Mutations in a nanobody designed against a GrpB family protein

The target was a GrpB family protein from Bacillales.

Target sequence: MRKVDVEPWTTEWVMKYEAEAAMLRSIFTDQLLGIHHIGSTSVSAIGYAKPIIDILLLVRQIQDVPLYYESLRLAGYEPRGENGIAGREYFVKGHDQRTHHLHVYEPSHLQAVQHLLFRDYLIHHPLNARQYGELKRQLAALYPSDPAAYQQAKADHCQSIMNNAQQWKDMNPGG

Starting nanobody, numbered sequentially: EVQLVESGGGVVQPGGSLRLSCVASRIDYSLKNAAWYRQTPGNQRDWLATILKTGYDVYADSVKGRFTVSRDNAKNTVYLQMNSLRPEDTALYYCRDLDKQYWGQGTLVTVSS

Predicted complex (target, then binder):
Amino acid sequence: MRKVDVEPWTTEWVMKYEAEAAMLRSIFTDQLLGIHHIGSTSVSAIGYAKPIIDILLLVRQIQDVPLYYESLRLAGYEPRGENGIAGREYFVKGHDQRTHHLHVYEPSHLQAVQHLLFRDYLIHHPLNARQYGELKRQLAALYPSDPAAYQQAKADHCQSIMNNAQQWKDMNPGG
Amino acid sequence: EVQLVESGGGVVQPGGSLRLSCVASRIDYSLKNAAWYRQTPGNQRDWLATILKTGYDVYADSVKGRFTVSRDNAKNTVYLQMNSLRPEDTALYYCRDLDKQYWGQGTLVTVSS
């Protein structure tokens, strides 16, 4: 049974992302079009997160990702297929002591860009990021041994953040 | 039917700049989420950048820092600003509508020394 532990944000998570990204670049080689640190460990203002490094990886052809399954398994990744999002290849590392989540998409997949928009919104709204981090602390205390209940309990808040992120960009176009 | 129309291609020396434009052929079609691709002979189209209707943008590692995608919603136009051009940037450049998956016919960029 996986535990729900949140920890204070630490620069160690950035270093873990960078090390993992370097290894993933060596696996995907010319299939890789971009790789990004996403999720709560990528946003220091959140302040607290499960110590799980979420990685977004953009590839040329999603249908070719299974060619890399053996290399990814040797690196400790377990393929989970689409896992609820059509056009994604999802991987987990660390079994019950989860260390990394890998999300692979083609760049044309709008969910890939939404991961980045979510991150960037929270980077630019540190009070909202702190509120999200505090919610996660509260939910981890309520569901310390139930990752599914933890994820479900925060789902509406995550959707609210995403809705605000879309509105933020509508009112404040980049560039 | 709707087609995307790219323009702004041409011949430029290494180190130069070009700005490409993409519009929909029908004035009543709103170009929303869009992406730029390029293709060299004998190769697949390579993704370069995506821009959402809101202006949020994402870039391929190969062009980050040199290329900028932007939009002008009043003109229903998406742009690709290409700076510090290199001979390997020579390609046919395509715009793609990510909502309906329409493509344009491409505009040629040639970077020659």

All structures and changes in binding described here were predicted by computation, and none was measured.

Mutant 1. Changing binder Tyr56 to Phe and Leu98 to Val put the design far behind in the prediction. Tyr56, in CDR2, had lain against target Val113, Leu116, Leu117 and Lys169, hydrogen bonding to Asp120 and nearby backbone. Leu98, in CDR3, had touched target Ser108 and Leu110. No reliable complex emerged, possibly because Phe lacks the hydroxyl, although either mutation could have been responsible.

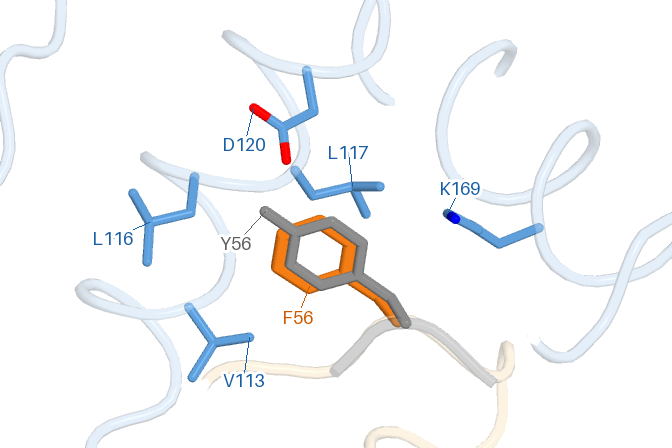
Tyr56 to Phe near target Val113, Leu116, Leu117, Asp120 and Lys169, with the old side chain gray, the new one orange and target residues blue. Dashes in these pictures mark polar contacts in a single prediction; the text follows the consensus of the predictions, so the two can differ.

Mutant 2. Binder Asp99 to Glu left predicted affinity essentially unchanged. Both acidic side chains only grazed target Leu110, so the extra length apparently added little. The starting design remained the baseline.

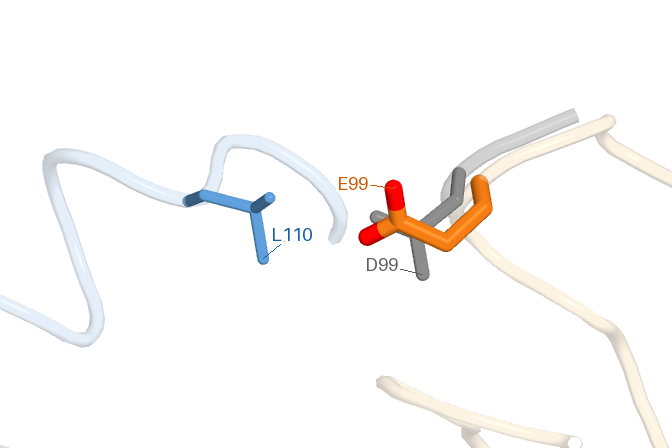
Asp99 to Glu near target Leu110.

Mutant 3. With binder Arg96 changed to Leu, the design scored level with the baseline in the model. Both residues made only marginal contact with target Ser108, suggesting that the charge mattered little here. The mutation was not kept.

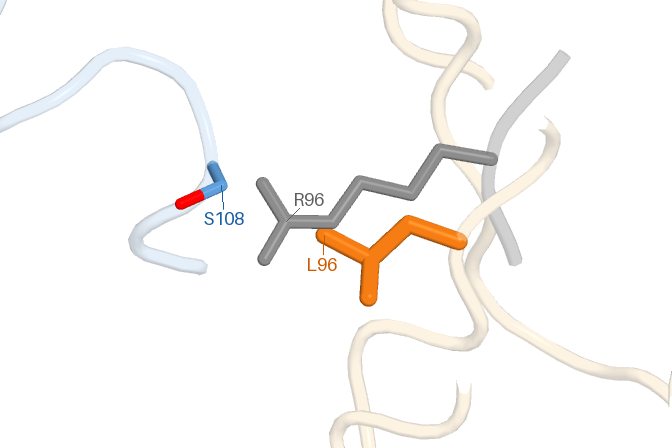
Arg96 to Leu near target Ser108.

Mutant 4. Binder Thr54 to Lys with Val58 to Met lowered predicted affinity. These CDR2 residues had rested against target Lys169 and Asp170, and against Leu116, respectively. The longer replacements may have fitted poorly, but the docking was too uncertain to tell.

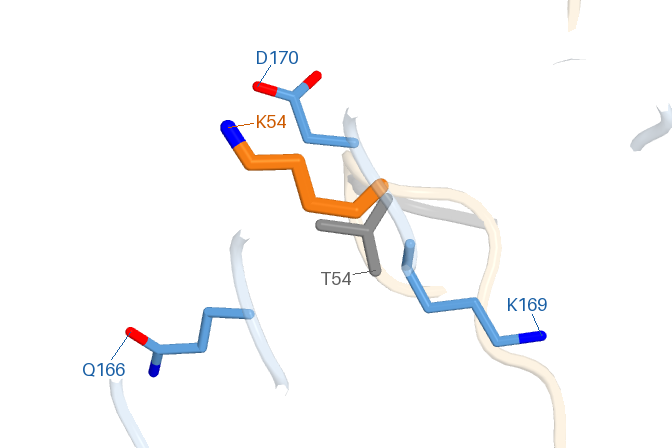
Thr54 to Lys near target Gln166, Lys169 and Asp170.

Mutant 5. Binder Tyr56 to Leu, Arg96 to Gly and Leu98 to Phe together made binding far less likely, by the model. No dependable pose was found. Leucine offers neither the ring nor the hydroxyl that Tyr56 had presented around target Leu116 and Asp120, though the CDR3 mutations may also have contributed.

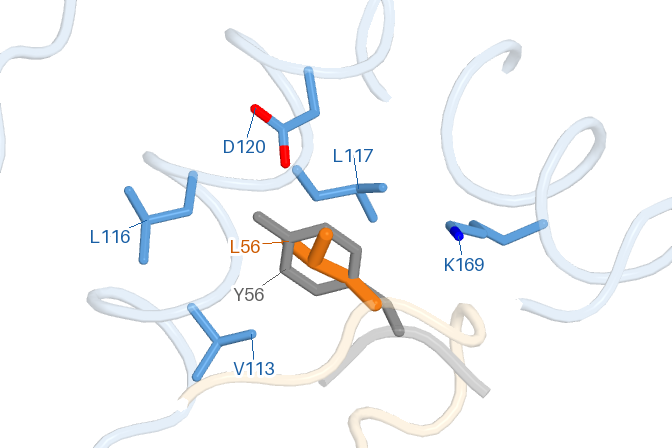
Tyr56 to Leu, laid onto the baseline pose, near target Val113, Leu116, Leu117 and Asp120.

Mutant 6. Binder Val58 to Glu with Arg96 to His came out far behind in the prediction. The model could not place the nanobody with confidence. Since Arg96 had already tolerated one replacement, the likelier cause was a charge introduced where valine had covered nonpolar target Leu116.

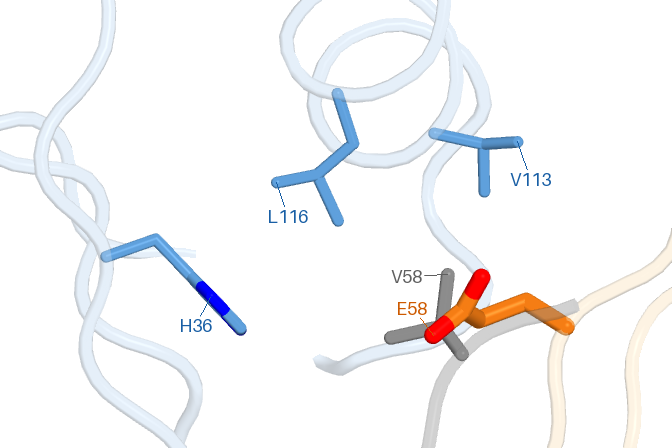
Val58 to Glu near target His36, Val113 and Leu116.

Mutant 7. Binder Lys53 to Tyr, Thr54 to Ile and Asp99 to Glu raised predicted affinity, and all were carried into a new baseline. Ile54 lay against target Leu117 and Gln166, whereas threonine had met Lys169 and Asp170. Binder Leu98 lost contact with target Ser108. Position 53 had no consistent partner before or after, and Glu99 had been neutral alone, so the new nonpolar packing was a plausible but unproven explanation.

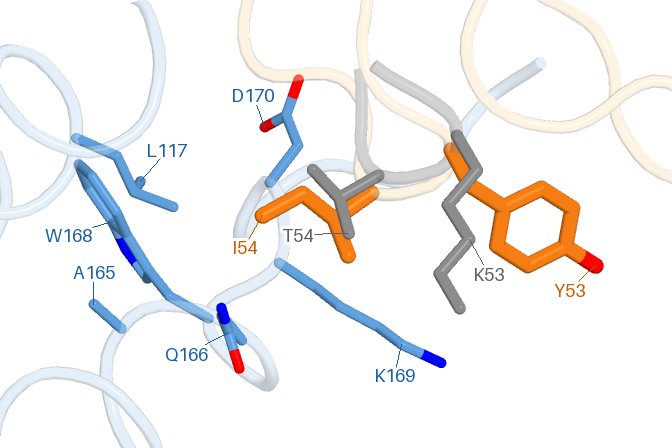
Thr54 to Ile and Lys53 to Tyr near target Leu117, Gln166, Lys169 and Asp170.

Mutant 8. Predicted affinity fell sharply with binder Ile54 to Val and Tyr56 to Asp. No credible complex was obtained. Aspartate would bring a negative charge close to target Asp120 and give up the ring's packing, probably a greater disturbance than shortening residue 54.

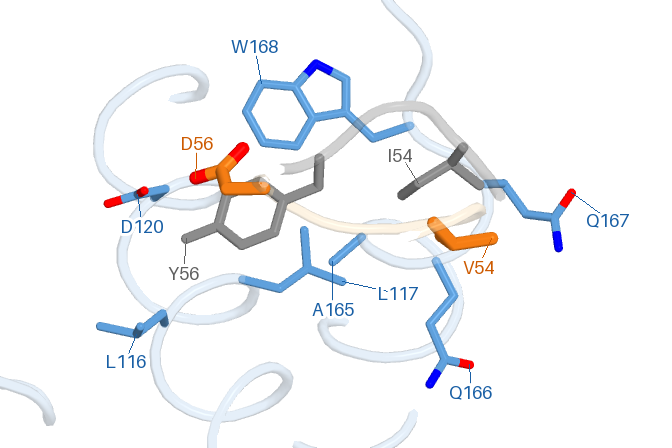
Ile54 to Val and Tyr56 to Asp, laid onto the baseline pose, near target Leu116, Leu117, Asp120 and Gln166.

Mutant 9. Binder Ile54 to Asn scored above the baseline in the model and replaced it. Asparagine gave up the packing on target Leu117, stayed against Gln166 and formed hydrogen bonds to the backbone of Ala165, Gln166 and Trp168. Backbone groups at the end of a helix often lack partners, which may explain why an amide suited this site better than a hydrocarbon.

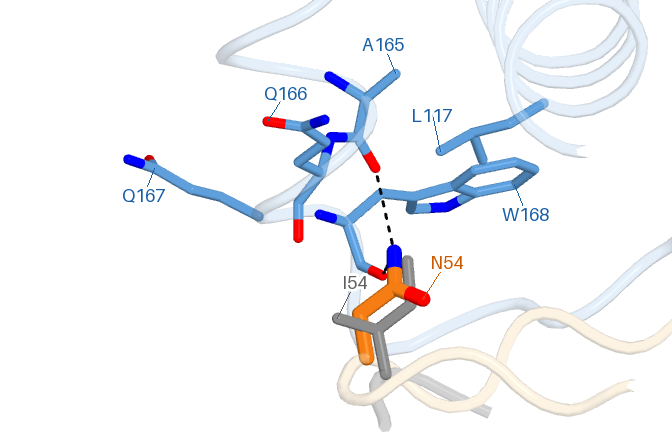
Ile54 to Asn near target Leu117, Ala165, Gln166 and Trp168.

Mutant 10. Binder Tyr56 to Leu with Leu98 to Val was much less likely to bind, by the model. Its placement was unresolved. Losing the tyrosine's hydrogen bonds to target Leu116 and Asp120 was a plausible cause, but the smaller residue at 98 was not tested separately.

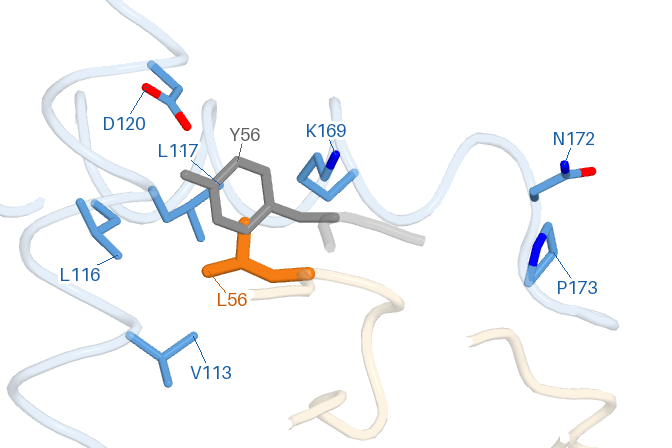
Tyr56 to Leu near target Val113, Leu116, Leu117 and Asp120.

Mutant 11. Binder Val58 to Ile with Leu98 to Ile came out ahead in the prediction and became the baseline. Ile58 still covered target Leu116, while Ile98 kept Ser108 but left Leu110. Binder Thr50 gained a hydrogen bond to the backbone of target Pro107, and binder Leu52 reached target Leu117, although framework Trp47 lost target Leu58. These conservative mutations seemed to adjust the overall fit, and neither could be credited alone.

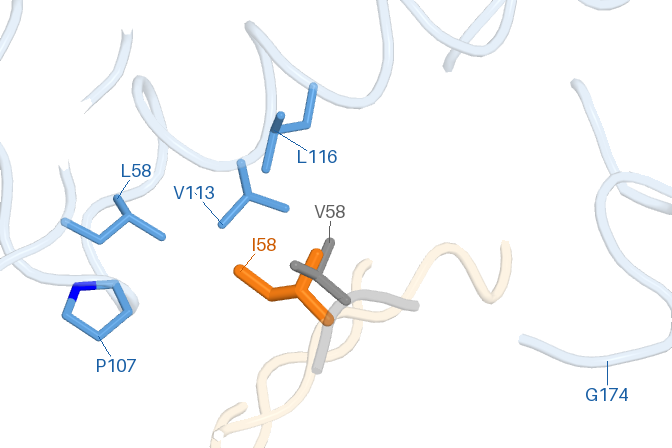
Val58 to Ile near target Leu58, Pro107, Val113 and Leu116.

Mutant 12. Restoring the starting residues with binder Asn54 to Thr and Ile98 to Leu greatly lowered predicted affinity. Threonine touched target Gln166 but made none of asparagine's backbone hydrogen bonds. Leu98 regained target Leu110, yet the nanobody shifted, and binder Tyr37, Thr50 and Leu52 lost their respective contacts with target Ser108, Pro107 and Leu117. The cost thus appeared to spread across the interface.

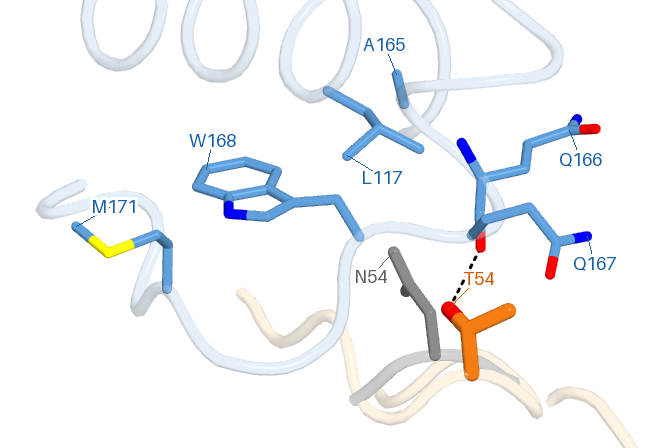
Asn54 to Thr near target Ala165, Gln166 and Trp168.

Mutant 13. Binder Asn54 to Gly, Tyr56 to Gly and Asp57 to Val scored far below the baseline in the model. No trustworthy pose remained. Asp57 had lacked a steady partner, so the loss more likely came from removing the side chains that bonded to the target around Gln166 and Asp120.

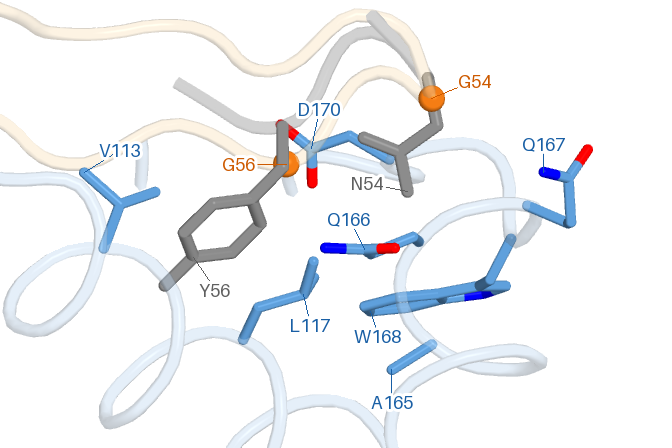
Tyr56 to Gly and Asn54 to Gly near target Val113, Leu117, Gln166 and Trp168.

Mutant 14. Binder Gly55 to Ile made binding far less likely, by the model. Glycine had only brushed target Met171, whereas isoleucine pressed against Gln166 and Lys169. Binder Leu52 and Ile98 also picked up contacts, but neighboring Asn54 lost its packing on target Gln166 and its bonds to Ala165 and Trp168. The added bulk probably displaced the asparagine or strained the CDR2 turn.

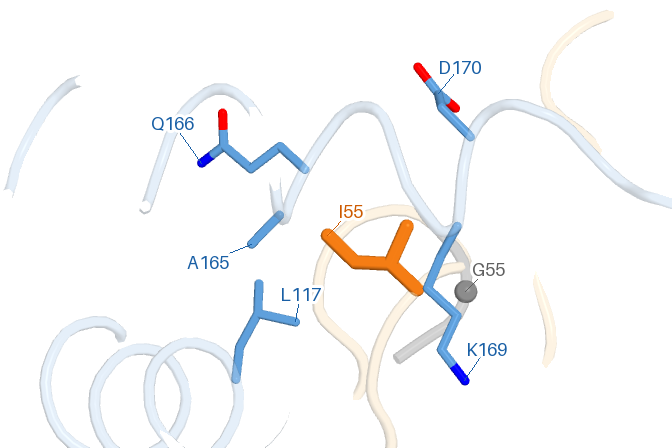
Gly55 to Ile near target Ala165, Gln166 and Lys169.

Mutant 15. Binder Tyr56 to Phe, on its own, fell far behind in the prediction. The ring still lay against target Val113, Leu116, Leu117 and Asp120, but the hydrogen bonds to Asp120 and the Leu116 backbone disappeared, as did contact with Met171. Binder Asn33, Leu52 and Asn54 also lost contacts. Only the hydroxyl had been removed, which suggested that it helped hold the wider interface in place.

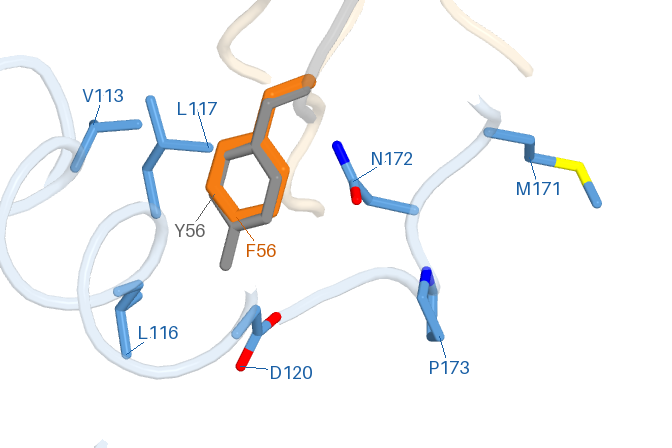
Tyr56 to Phe near target Val113, Leu116, Leu117, Asp120 and Met171.

Mutant 16. Predicted affinity was much lower with binder Tyr56 to Gln and Ile98 to Leu. The model gave no convincing complex. Glutamine can hydrogen bond but lacks tyrosine's reach and broad face against target Leu116 and Leu117, so polarity alone was probably insufficient. The reversion at 98 may have added to the loss.

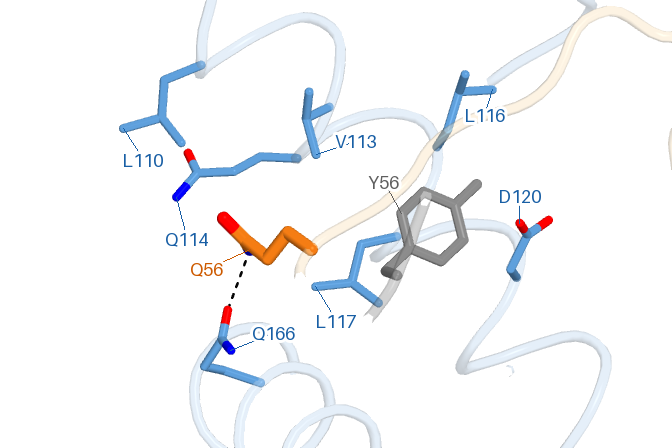
Tyr56 to Gln near target Val113, Leu116, Leu117 and Asp120.

Mutant 17. Binder Tyr56 to Phe with Asp57 to Gly scored below the baseline in the model, though less severely than Phe alone. The ring kept its packing, including target Met171, but again made no hydrogen bonds. Binder Ile58 gained target Val113, while binder Thr50, Leu52 and Arg96 lost contacts. Gly57 had no steady partner, and any compensation may have come from loop flexibility.

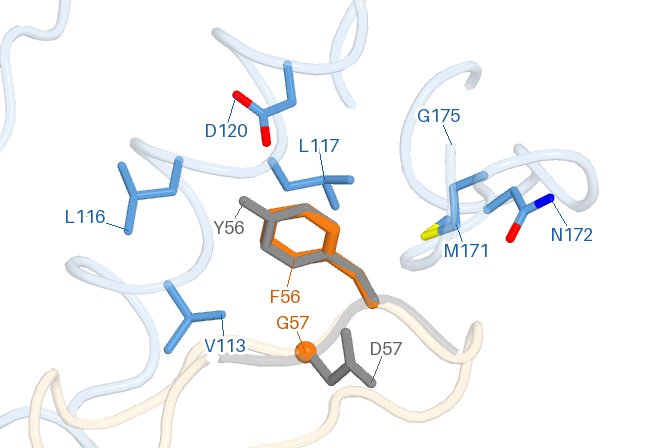
Tyr56 to Phe and Asp57 to Gly near target Val113, Leu116, Leu117, Asp120 and Met171.

Mutant 18. Binder Asn54 to His, Arg96 to Thr and Glu99 to Ile came out far behind in the prediction. No pose could be assigned confidently. Histidine may have been too bulky to reproduce asparagine's bonds around target Gln166, and threonine removed an arginine that by then hydrogen bonded to target Ser108. Glu99 had been peripheral.

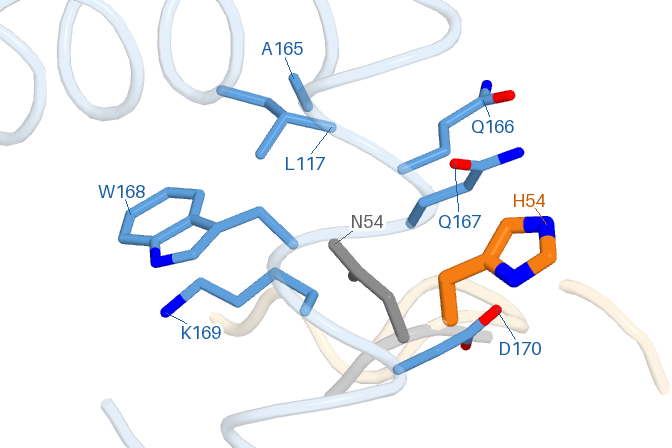
Asn54 to His near target Ala165, Gln166 and Trp168.

The best design was mutant 11, which carried Lys53 to Tyr, Thr54 to Asn, Val58 to Ile, Leu98 to Ile and Asp99 to Glu. Its predicted affinity was far above that of the starting nanobody, and its interface was modelled with confidence.

Final sequence: EVQLVESGGGVVQPGGSLRLSCVASRIDYSLKNAAWYRQTPGNQRDWLATILYNGYDIYADSVKGRFTVSRDNAKNTVYLQMNSLRPEDTALYYCRDIEKQYWGQGTLVTVSS

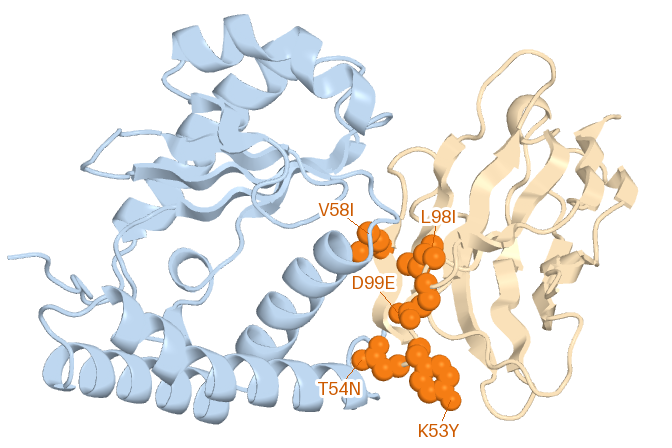
The final complex, with the target pale blue, the binder pale orange and side chains that differ from the start as orange spheres.

The predictions favored an interface centered on binder CDR2. Position 56 called for tyrosine, with its ring against target Val113, Leu116 and Leu117 and hydrogen bonds to Asp120 and the Leu116 backbone. Position 54 did best with asparagine, bonding to the target backbone at Ala165, Gln166 and Trp168, and with glycine beside it at 55. Aliphatic Leu52 and Ile58 covered the same nonpolar helix face as Tyr56. Around target Pro107 and Ser108, binder Tyr37, Thr50 and Arg96 supplied hydrogen bonds, while Trp47 and Ile98 supplied packing. The predictions argued against replacing Tyr56, even with phenylalanine, against bulk at 55 and, less certainly, against a charge at 58. Extra contacts did not help when they came at the expense of the CDR2 hydrogen bonds.